Antibody edits against a YtkA-like domain from Rhizocola hellebori

A methionine in a short helix marks this site on the YtkA-like domain-containing protein of Rhizocola hellebori. The antibody's heavy chain (HC) gathers around it, while the light chain (LC) meets a nearby arginine and strands bearing acidic side chains. Every structure and outcome here is computed, so the effects are plausible but untested.

Target: MTRRLPVPLLLAGLMMLTACQAPPPVSLDEKTASYSVSLQLDGATLGQRTATIELSGPEPSQVVLSPAMRQMGMTGPEALATKVDEGRYEARGEFFSMLGGWEIAVRIDGPSGQEVATFDVEVVP

Starting antibody Fv: VH: QVQLQQSGAELVRPGTSVKVSCKASGYDITYHAIEWIKQRPGQGLEWIGVINPYDDIINYNEKFRVKATLTADKSSSTAYMQLSSLTSDDSAVYFCARGNLKYWGQGTLVTVSA VL: DIVMTQAAPSVPVTPGESVSISCRSSKSLLEYEVNNRLFWFLQRPGQSPQVLIYRASTRASGVPDRFSGSGSGTAFTLRISRVEAEDVGVYYCMQDLELPLTFGSGTRLEIK

Co-folded model of the target and the binder:
Amino acid sequence: MTRRLPVPLLLAGLMMLTACQAPPPVSLDEKTASYSVSLQLDGATLGQRTATIELSGPEPSQVVLSPAMRQMGMTGPEALATKVDEGRYEARGEFFSMLGGWEIAVRIDGPSGQEVATFDVEVVP
Amino acid sequence: QVQLQQSGAELVRPGTSVKVSCKASGYDITYHAIEWIKQRPGQGLEWIGVINPYDDIINYNEKFRVKATLTADKSSSTAYMQLSSLTSDDSAVYFCARGNLKYWGQGTLVTVSA
Amino acid sequence: DIVMTQAAPSVPVTPGESVSISCRSSKSLLEYEVNNRLFWFLQRPGQSPQVLIYRASTRASGVPDRFSGSGSGTAFTLRISRVEAEDVGVYYCMQDLELPLTFGSGTRLEIK
Repeated sequence: MTRRLPVPLLLAGLMMLTACQAPPPVSLDEKTASYSVSLQLDGATLGQRTATIELSGPEPSQVVLSPAMRQMGMTGPEALATKVDEGRYEARGEFFSMLGGWEIAVRIDGPSGQEVATFDVEVVP
Repeated sequence: QVQLQQSGAELVRPGTSVKVSCKASGYDITYHAIEWIKQRPGQGLEWIGVINPYDDIINYNEKFRVKATLTADKSSSTAYMQLSSLTSDDSAVYFCARGNLKYWGQGTLVTVSA
Repeated sequence: DIVMTQAAPSVPVTPGESVSISCRSSKSLLEYEVNNRLFWFLQRPGQSPQVLIYRASTRASGVPDRFSGSGSGTAFTLRISRVEAEDVGVYYCMQDLELPLTFGSGTRLEIK
């Protein structure tokens, strides 16, 4: 869980700029047996989102994001992450369909089998 | 910090109804679902159901679908559980919780007595 | 519904020693071949339940490393090393693979 909710600068603090500001990005870190996994979302909000996954570990053959809201018995669409640089993957999707606590399972198919990093994400307006 | 404060103990007669409240503070209640759990004296835990206060979507444990009614009031940051047609089997401590059971209220004792 | 079974209703322990508490599920709790949907809770006398372990083996924030979870599929173990007096209470397993969420019957930890 991250406290990445930056206070807008007063220079950009004209009410119009604050009202139009994009939601703050969310950055979370987890580990698996073979990987250090960093997940960054361009916002923990409804709508089309971009997730960036940075891996420190052996080259995987596939990385998939599987969002779920366990307490409601709901899942979001799975997204295949595309390699964009060494150890960096991106996925786009409408991961969240309601506000509240979600999990994102980052499933990593590595040389030693599948490993999963699970991130708890609080989705806000 | 995050706190779920439940209403006080209830002593009620069979055949009546009772409404237990769960007031959320330290966060916006619409950001998390509220779950309800029953614990009979000296016994284990039973999940009753969950309500999402943002859109009032509810999932009940089928065992409790007729017994319990879950509601939420966004303006007062309070979730409610009403238990109907009370019997002695309904005598229990009832908890509200959120965050996939990470934060719990203190519990509300309901005693059904003739 | 998934049935969660804790065969031992109580387990005695001497302070400073280790204890294991077992839980079985009627259905495999594996998701994605490695992700076991199993929780452990502690309910101390007069208190609300407190989560100790998520996803079979992940300790909740603030939980000492003397608590560890293991197991996979249908059989799980909570191990408590160097038991302290404050560990007394009832331990519950729970699954969140499917609704309704279901709990084991609980195992009471008792100091000898």

Numbering is sequential along each chain. Antibody residues are marked HC or LC, and unmarked residues belong to the target. Each mutant is compared with the parent, the best design so far.

The first mutant changes HC Y to M at position 31 and N to V at 100, with LC E to R at 31 and N to Y at 35. HC Y31 lies against V124 and P125 and makes a backbone hydrogen bond with G100, LC E31 pairs with R70, and the asparagines only graze the target. It scores far below the parent. No reliable pose emerges. Losing the ring and setting an arginine against R70 are both plausible causes.

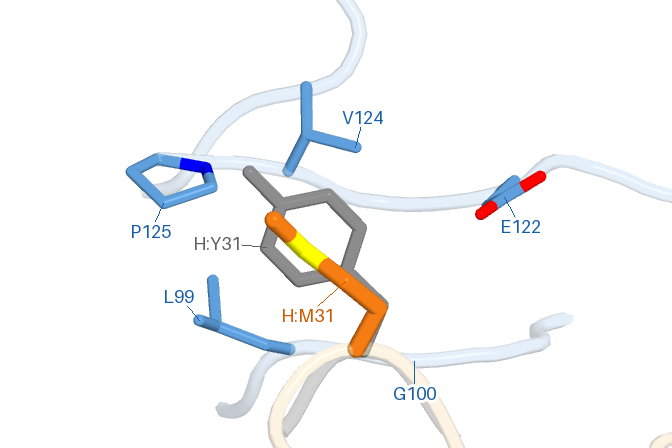
HC Y to M at position 31, laid onto the parent's pose near G100, V124 and P125, with the old side chain gray, the new one orange and target residues blue. In every panel, a dashed line is a polar contact in that particular model; the description keeps to bonds found in a majority of the models.

LC R to A at position 55 removes an arginine that forms salt bridges with E103 and D120 and rests on T118. The mutant scores level with the parent. Alanine makes no lasting contact, so these salt bridges may add little net, perhaps because water competes for the charges.

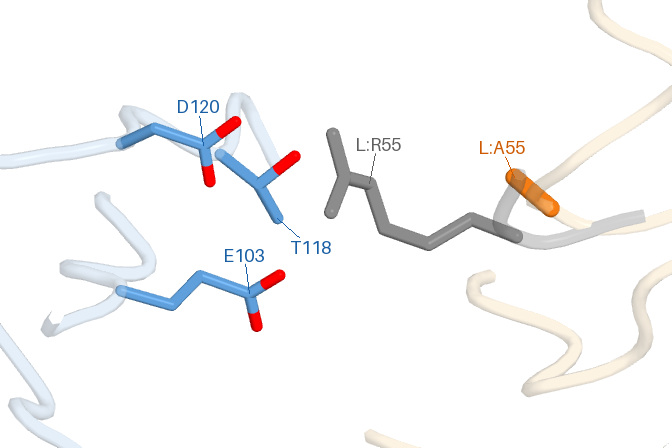
LC R to A at position 55, with E103, T118 and D120.

LC R to P at position 37 replaces an arginine that pairs with E103 but also presses against the like-charged R70. The result is about even, and the edit is not kept. Proline still touches R70, while LC D96 reaches R70 and Q71 and LC L101 meets Q71. Relief of repulsion may offset the lost salt bridge.

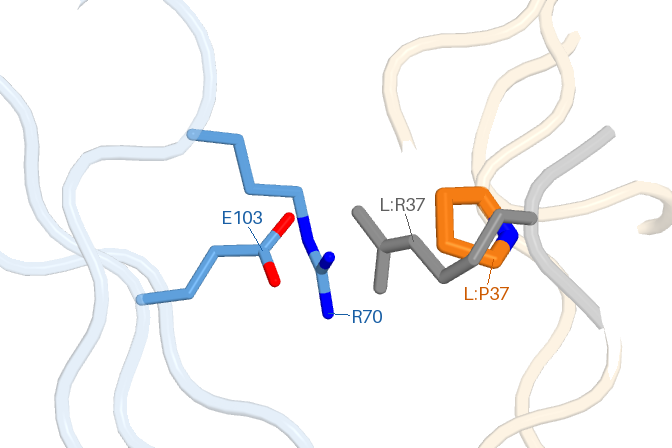
LC R to P at position 37, with R70 and E103.

Next come HC I to L at position 57 and LC Y to F at 32, V to I at 34 and L to I at 99. HC I57 contacts M72 and M98, LC Y32 covers S66, A105 and R107, LC V34 touches V116, and LC L99 sits on G73. This mutant scores below the parent. LC F32 and I34 keep their partners, but HC L57 loses M98 and LC I99 only brushes the helix. Even swaps between isomers may loosen the fit.

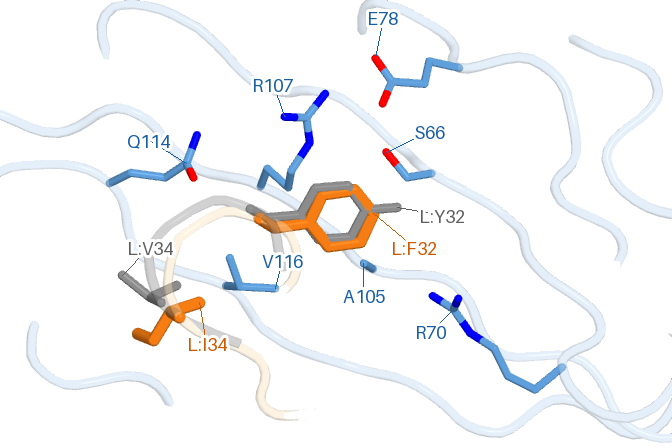
LC Y to F at position 32 and V to I at 34, with S66, A105, R107 and V116.

Another mutant combines HC H to Y at position 32 and D to Q at 55 with LC E to L at 31 and V to I at 34. The original residues respectively hydrogen bond to E122, skim M98, pair with R70 and touch V116. It scores about the same as the parent. HC Y32 shifts to G100, HC Q55 contacts M98 and bonds to the S97 backbone, and LC L31 and I34 lie on R70 and V116. The salt bridge to R70 seems dispensable in this combination.

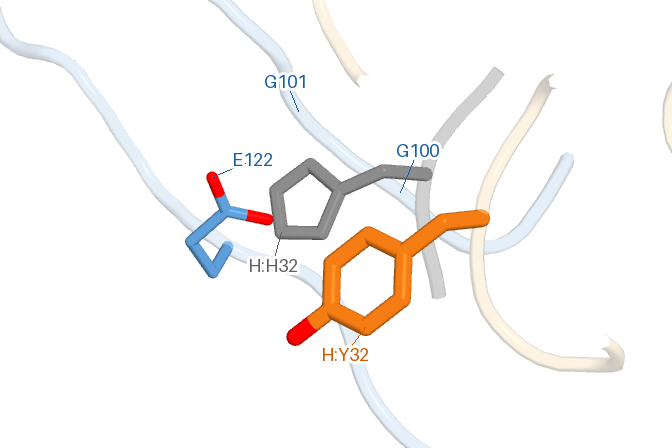
HC H to Y at position 32, with G100, G101 and E122.

HC E to R at position 35 comes with LC E to P at 33 and L to V at 97. The old side chains make only glancing contact with Q71, Q114 and R70, respectively. The mutant falls far below the parent and has no dependable pose. Such light contacts do not explain this, though a reversed charge or a proline could disturb the antibody's loops.

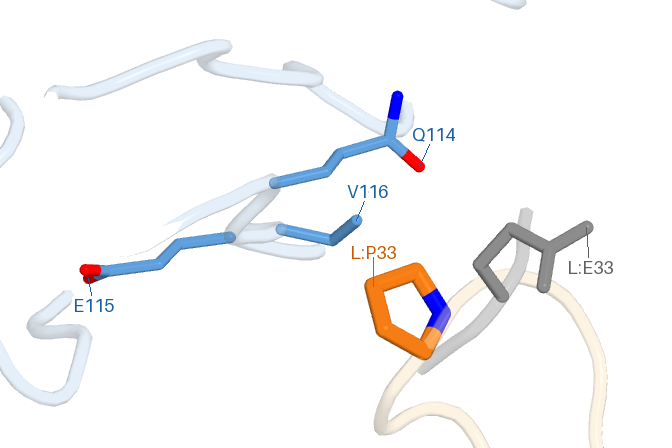
LC E to P at position 33, with Q114, E115 and V116.

HC Y to K at position 31 and Y to E at 54 join LC L to Y at 99. The tyrosines cover V124, P125 and L99, and the LC leucine covers G73. Again the mutant scores far below the parent, with its placement uncertain. Charged side chains probably suit the nonpolar patch poorly, although the LC edit may contribute.

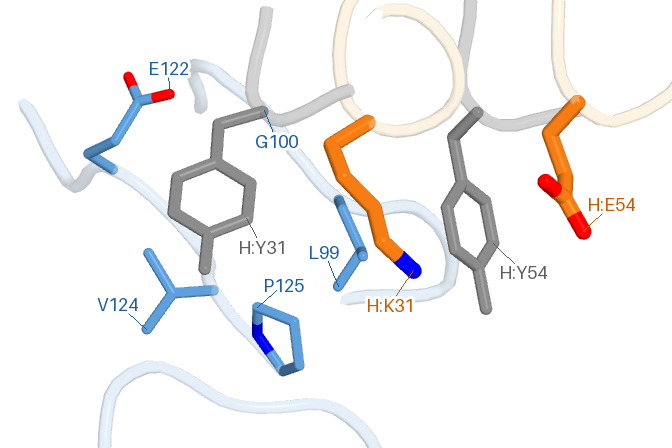
HC Y to K at position 31 and Y to E at 54, with L99, V124 and P125.

The next mutant takes HC T to K at position 30 and Y to F at 31, plus LC L to F at 99. HC T30 grazes L99, HC Y31 meets G100, V124 and P125, and LC L99 meets G73. It scores on a par with the parent. HC K30 finds no stable partner, HC F31 keeps the G100 bond and lies on L99 and P125, and LC F99 spans M72 and G73. Both phenylalanines appear tolerated.

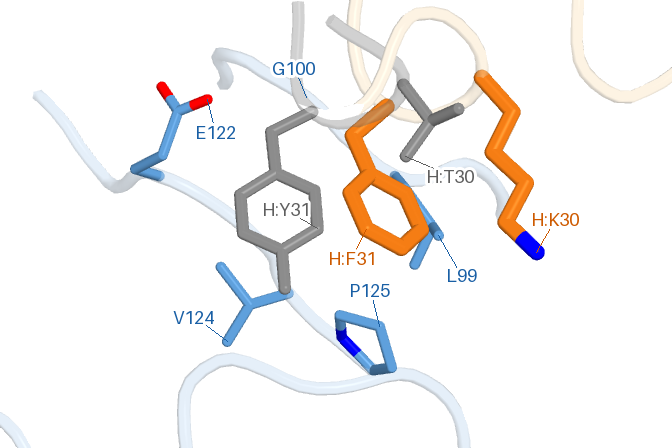
HC Y to F at position 31 and T to K at 30, with L99, G100 and P125.

HC H to Y at position 32 returns alongside HC N to L at 52 and LC R to K at 37. HC H32 bonds to E122, HC N52 touches M72 and M98, and LC R37 contacts R70 and E103. Together the edits score below the parent. HC Y32 touches G100 and E122 without the hydrogen bond, HC L52 loses M72, and LC K37 retains only E103. Since HC Y32 was tolerated earlier, poorer coverage of M72 is one likely cause.

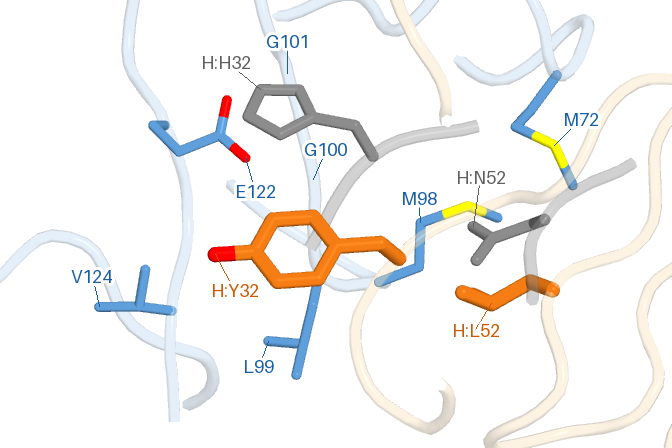
HC N to L at position 52 and H to Y at 32, with M72, M98, G100 and E122.

HC Y to F at position 54 and N to D at 59 accompany LC E to M at 31 and L to R at 99. In order, the old residues lie on L99, bond to the M72 backbone, pair with R70 and rest on G73. This combination scores far below the parent. Its pose is unresolved, but new charges flanking the helix may be costly, and aspartate cannot donate a hydrogen bond as asparagine can.

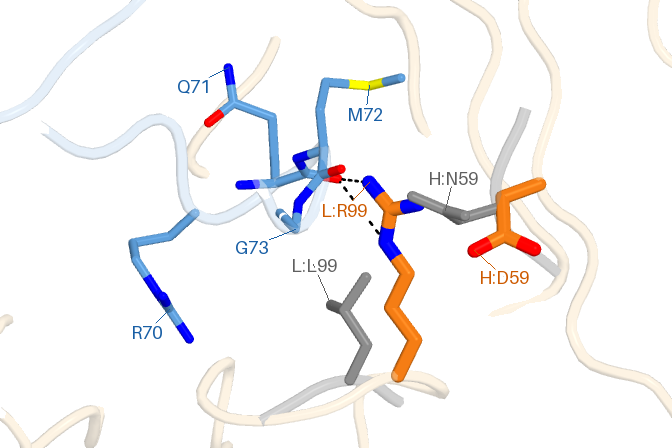
LC L to R at position 99 and HC N to D at 59, with R70, Q71, M72 and G73.

HC A to S at position 33 and I to V at 57 are combined with LC N to M at 35. HC A33 touches M72, HC I57 touches M72 and M98, and LC N35 skims T118. The mutant scores above the parent and replaces it. HC V57 holds both methionines with less bulk, HC S33 only grazes the helix, and LC M35 brushes A105, V116 and T118. A subtly better fit is possible, but the contacts single out no edit.

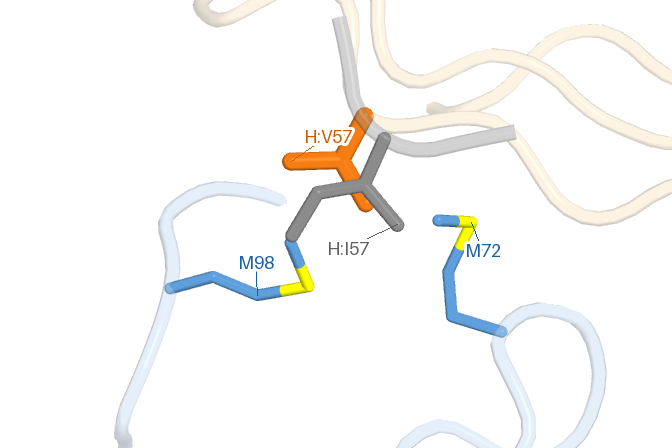
HC I to V at position 57, with M72 and M98.

On this parent come HC I to F at position 29, N to Q at 52 and D to E at 55, and LC A to F at 60. HC N52 now touches M72 and bonds to the L99 backbone, HC D55 skims M98, and the others have no regular target contact. Scoring above the parent, this mutant carries all four edits forward. HC Q52 keeps its predecessor's contacts and adds M98, while the other new residues stay clear of the target. Glutamine's longer reach may help, though it is not tested alone.

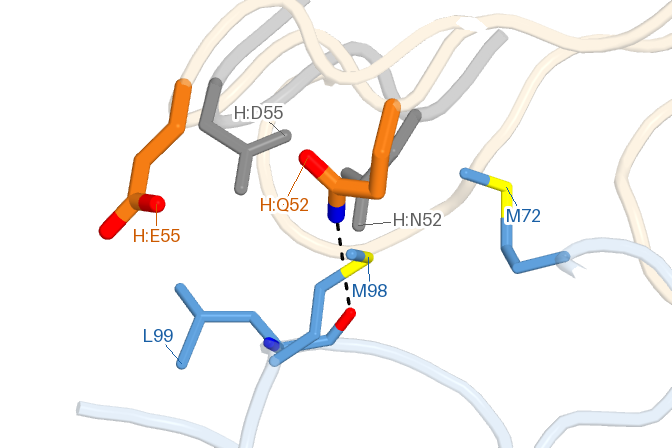
HC N to Q at position 52 and D to E at 55, with M72, M98 and L99.

HC Y to F at position 31 is now tried alone, where tyrosine contacts L99, V124, P125 and the G100 backbone. It scores level with the parent, which stays. Phenylalanine preserves these contacts, suggesting the hydroxyl matters little.

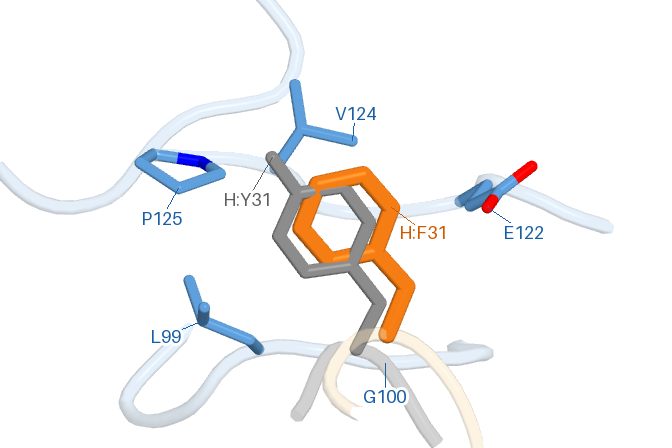
HC Y to F at position 31, with L99, G100, V124 and P125.

LC R to P at position 37 is repeated, with the arginine still pairing with E103 and crowding R70. This time it scores above the parent and is kept. Proline rests on R70, HC N100 and L101 close on Q71, and LC Y54 bonds to D120, though LC R55 loses a hydrogen bond to T118 and HC Y31 leaves L99. Removing the repulsion probably helps, but the earlier tie shows that the benefit depends on the surrounding sequence.

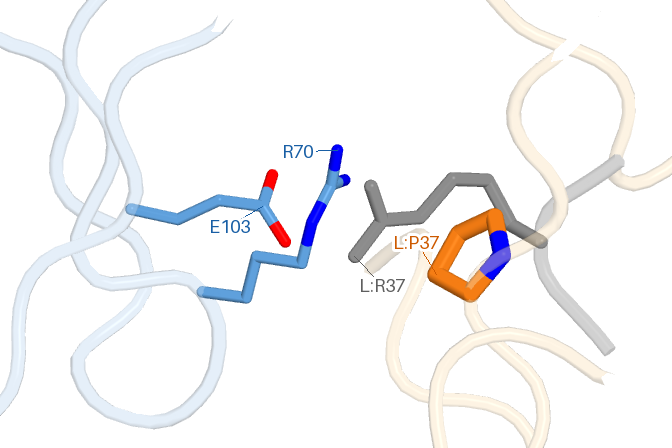
LC R to P at position 37, with R70 and E103.

HC S to A at position 33 and V to I at 57 restore starting residues, alongside LC M to D at 35 and P to D at 37. HC S33 grazes M72, HC V57 covers both methionines, LC M35 touches V116, and LC P37 touches R70. The mutant scores far below the parent. The HC contacts are unchanged, LC D35 trades V116 for a hydrogen bond to T118, and LC D37 pairs with R70. Added negative charge near E103 and D120 may outweigh those gains.

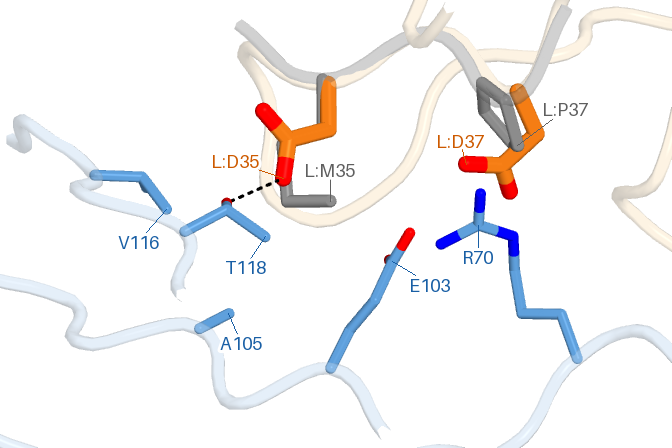
LC M to D at position 35 and P to D at 37, with R70, E103, V116 and T118.

The best design is therefore the mutant that kept LC P37. It also carries HC F29, S33, Q52, E55 and V57 and LC M35 and F60, and it scores far above the start with a confidently predicted interface.

Final antibody Fv: VH: QVQLQQSGAELVRPGTSVKVSCKASGYDFTYHSIEWIKQRPGQGLEWIGVIQPYEDVINYNEKFRVKATLTADKSSSTAYMQLSSLTSDDSAVYFCARGNLKYWGQGTLVTVSA VL: DIVMTQAAPSVPVTPGESVSISCRSSKSLLEYEVMNPLFWFLQRPGQSPQVLIYRASTRFSGVPDRFSGSGSGTAFTLRISRVEAEDVGVYYCMQDLELPLTFGSGTRLEIK

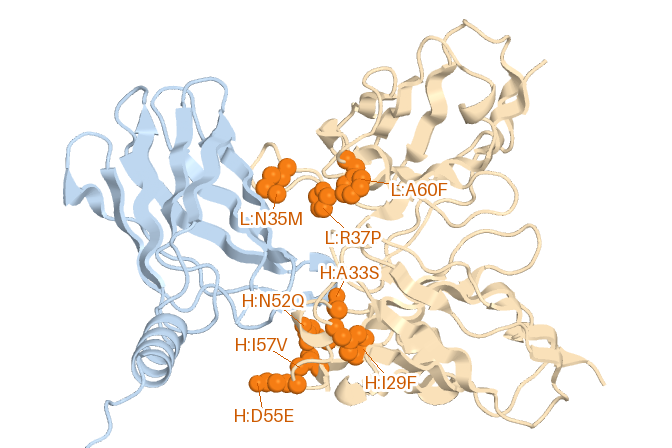
The final complex, with the target pale blue, the antibody pale orange and side chains that differ from the start as orange spheres.

The predictions favor close, uncharged coverage of M72 and M98, supplied by valine at HC 57 and glutamine at HC 52, with HC Q52 and N59 bonding to the target backbone. They favor rings at HC 31 and 54 over V124, P125 and L99, with tyrosine or phenylalanine serving at HC 31. On the LC side, the best design has a ring at 32, nonpolar residues at 34 and 35 over V116, and leucine at 99 beside Q71 and G73. Next to R70, proline at LC 37 is favored once the other kept edits are present.

Salt bridges alone are a poor guide to predicted binding here. The models argue against new charges on the nonpolar patch or flanking the helix, and against aspartates at LC 35 and 37 together, although these warnings all come from combined edits.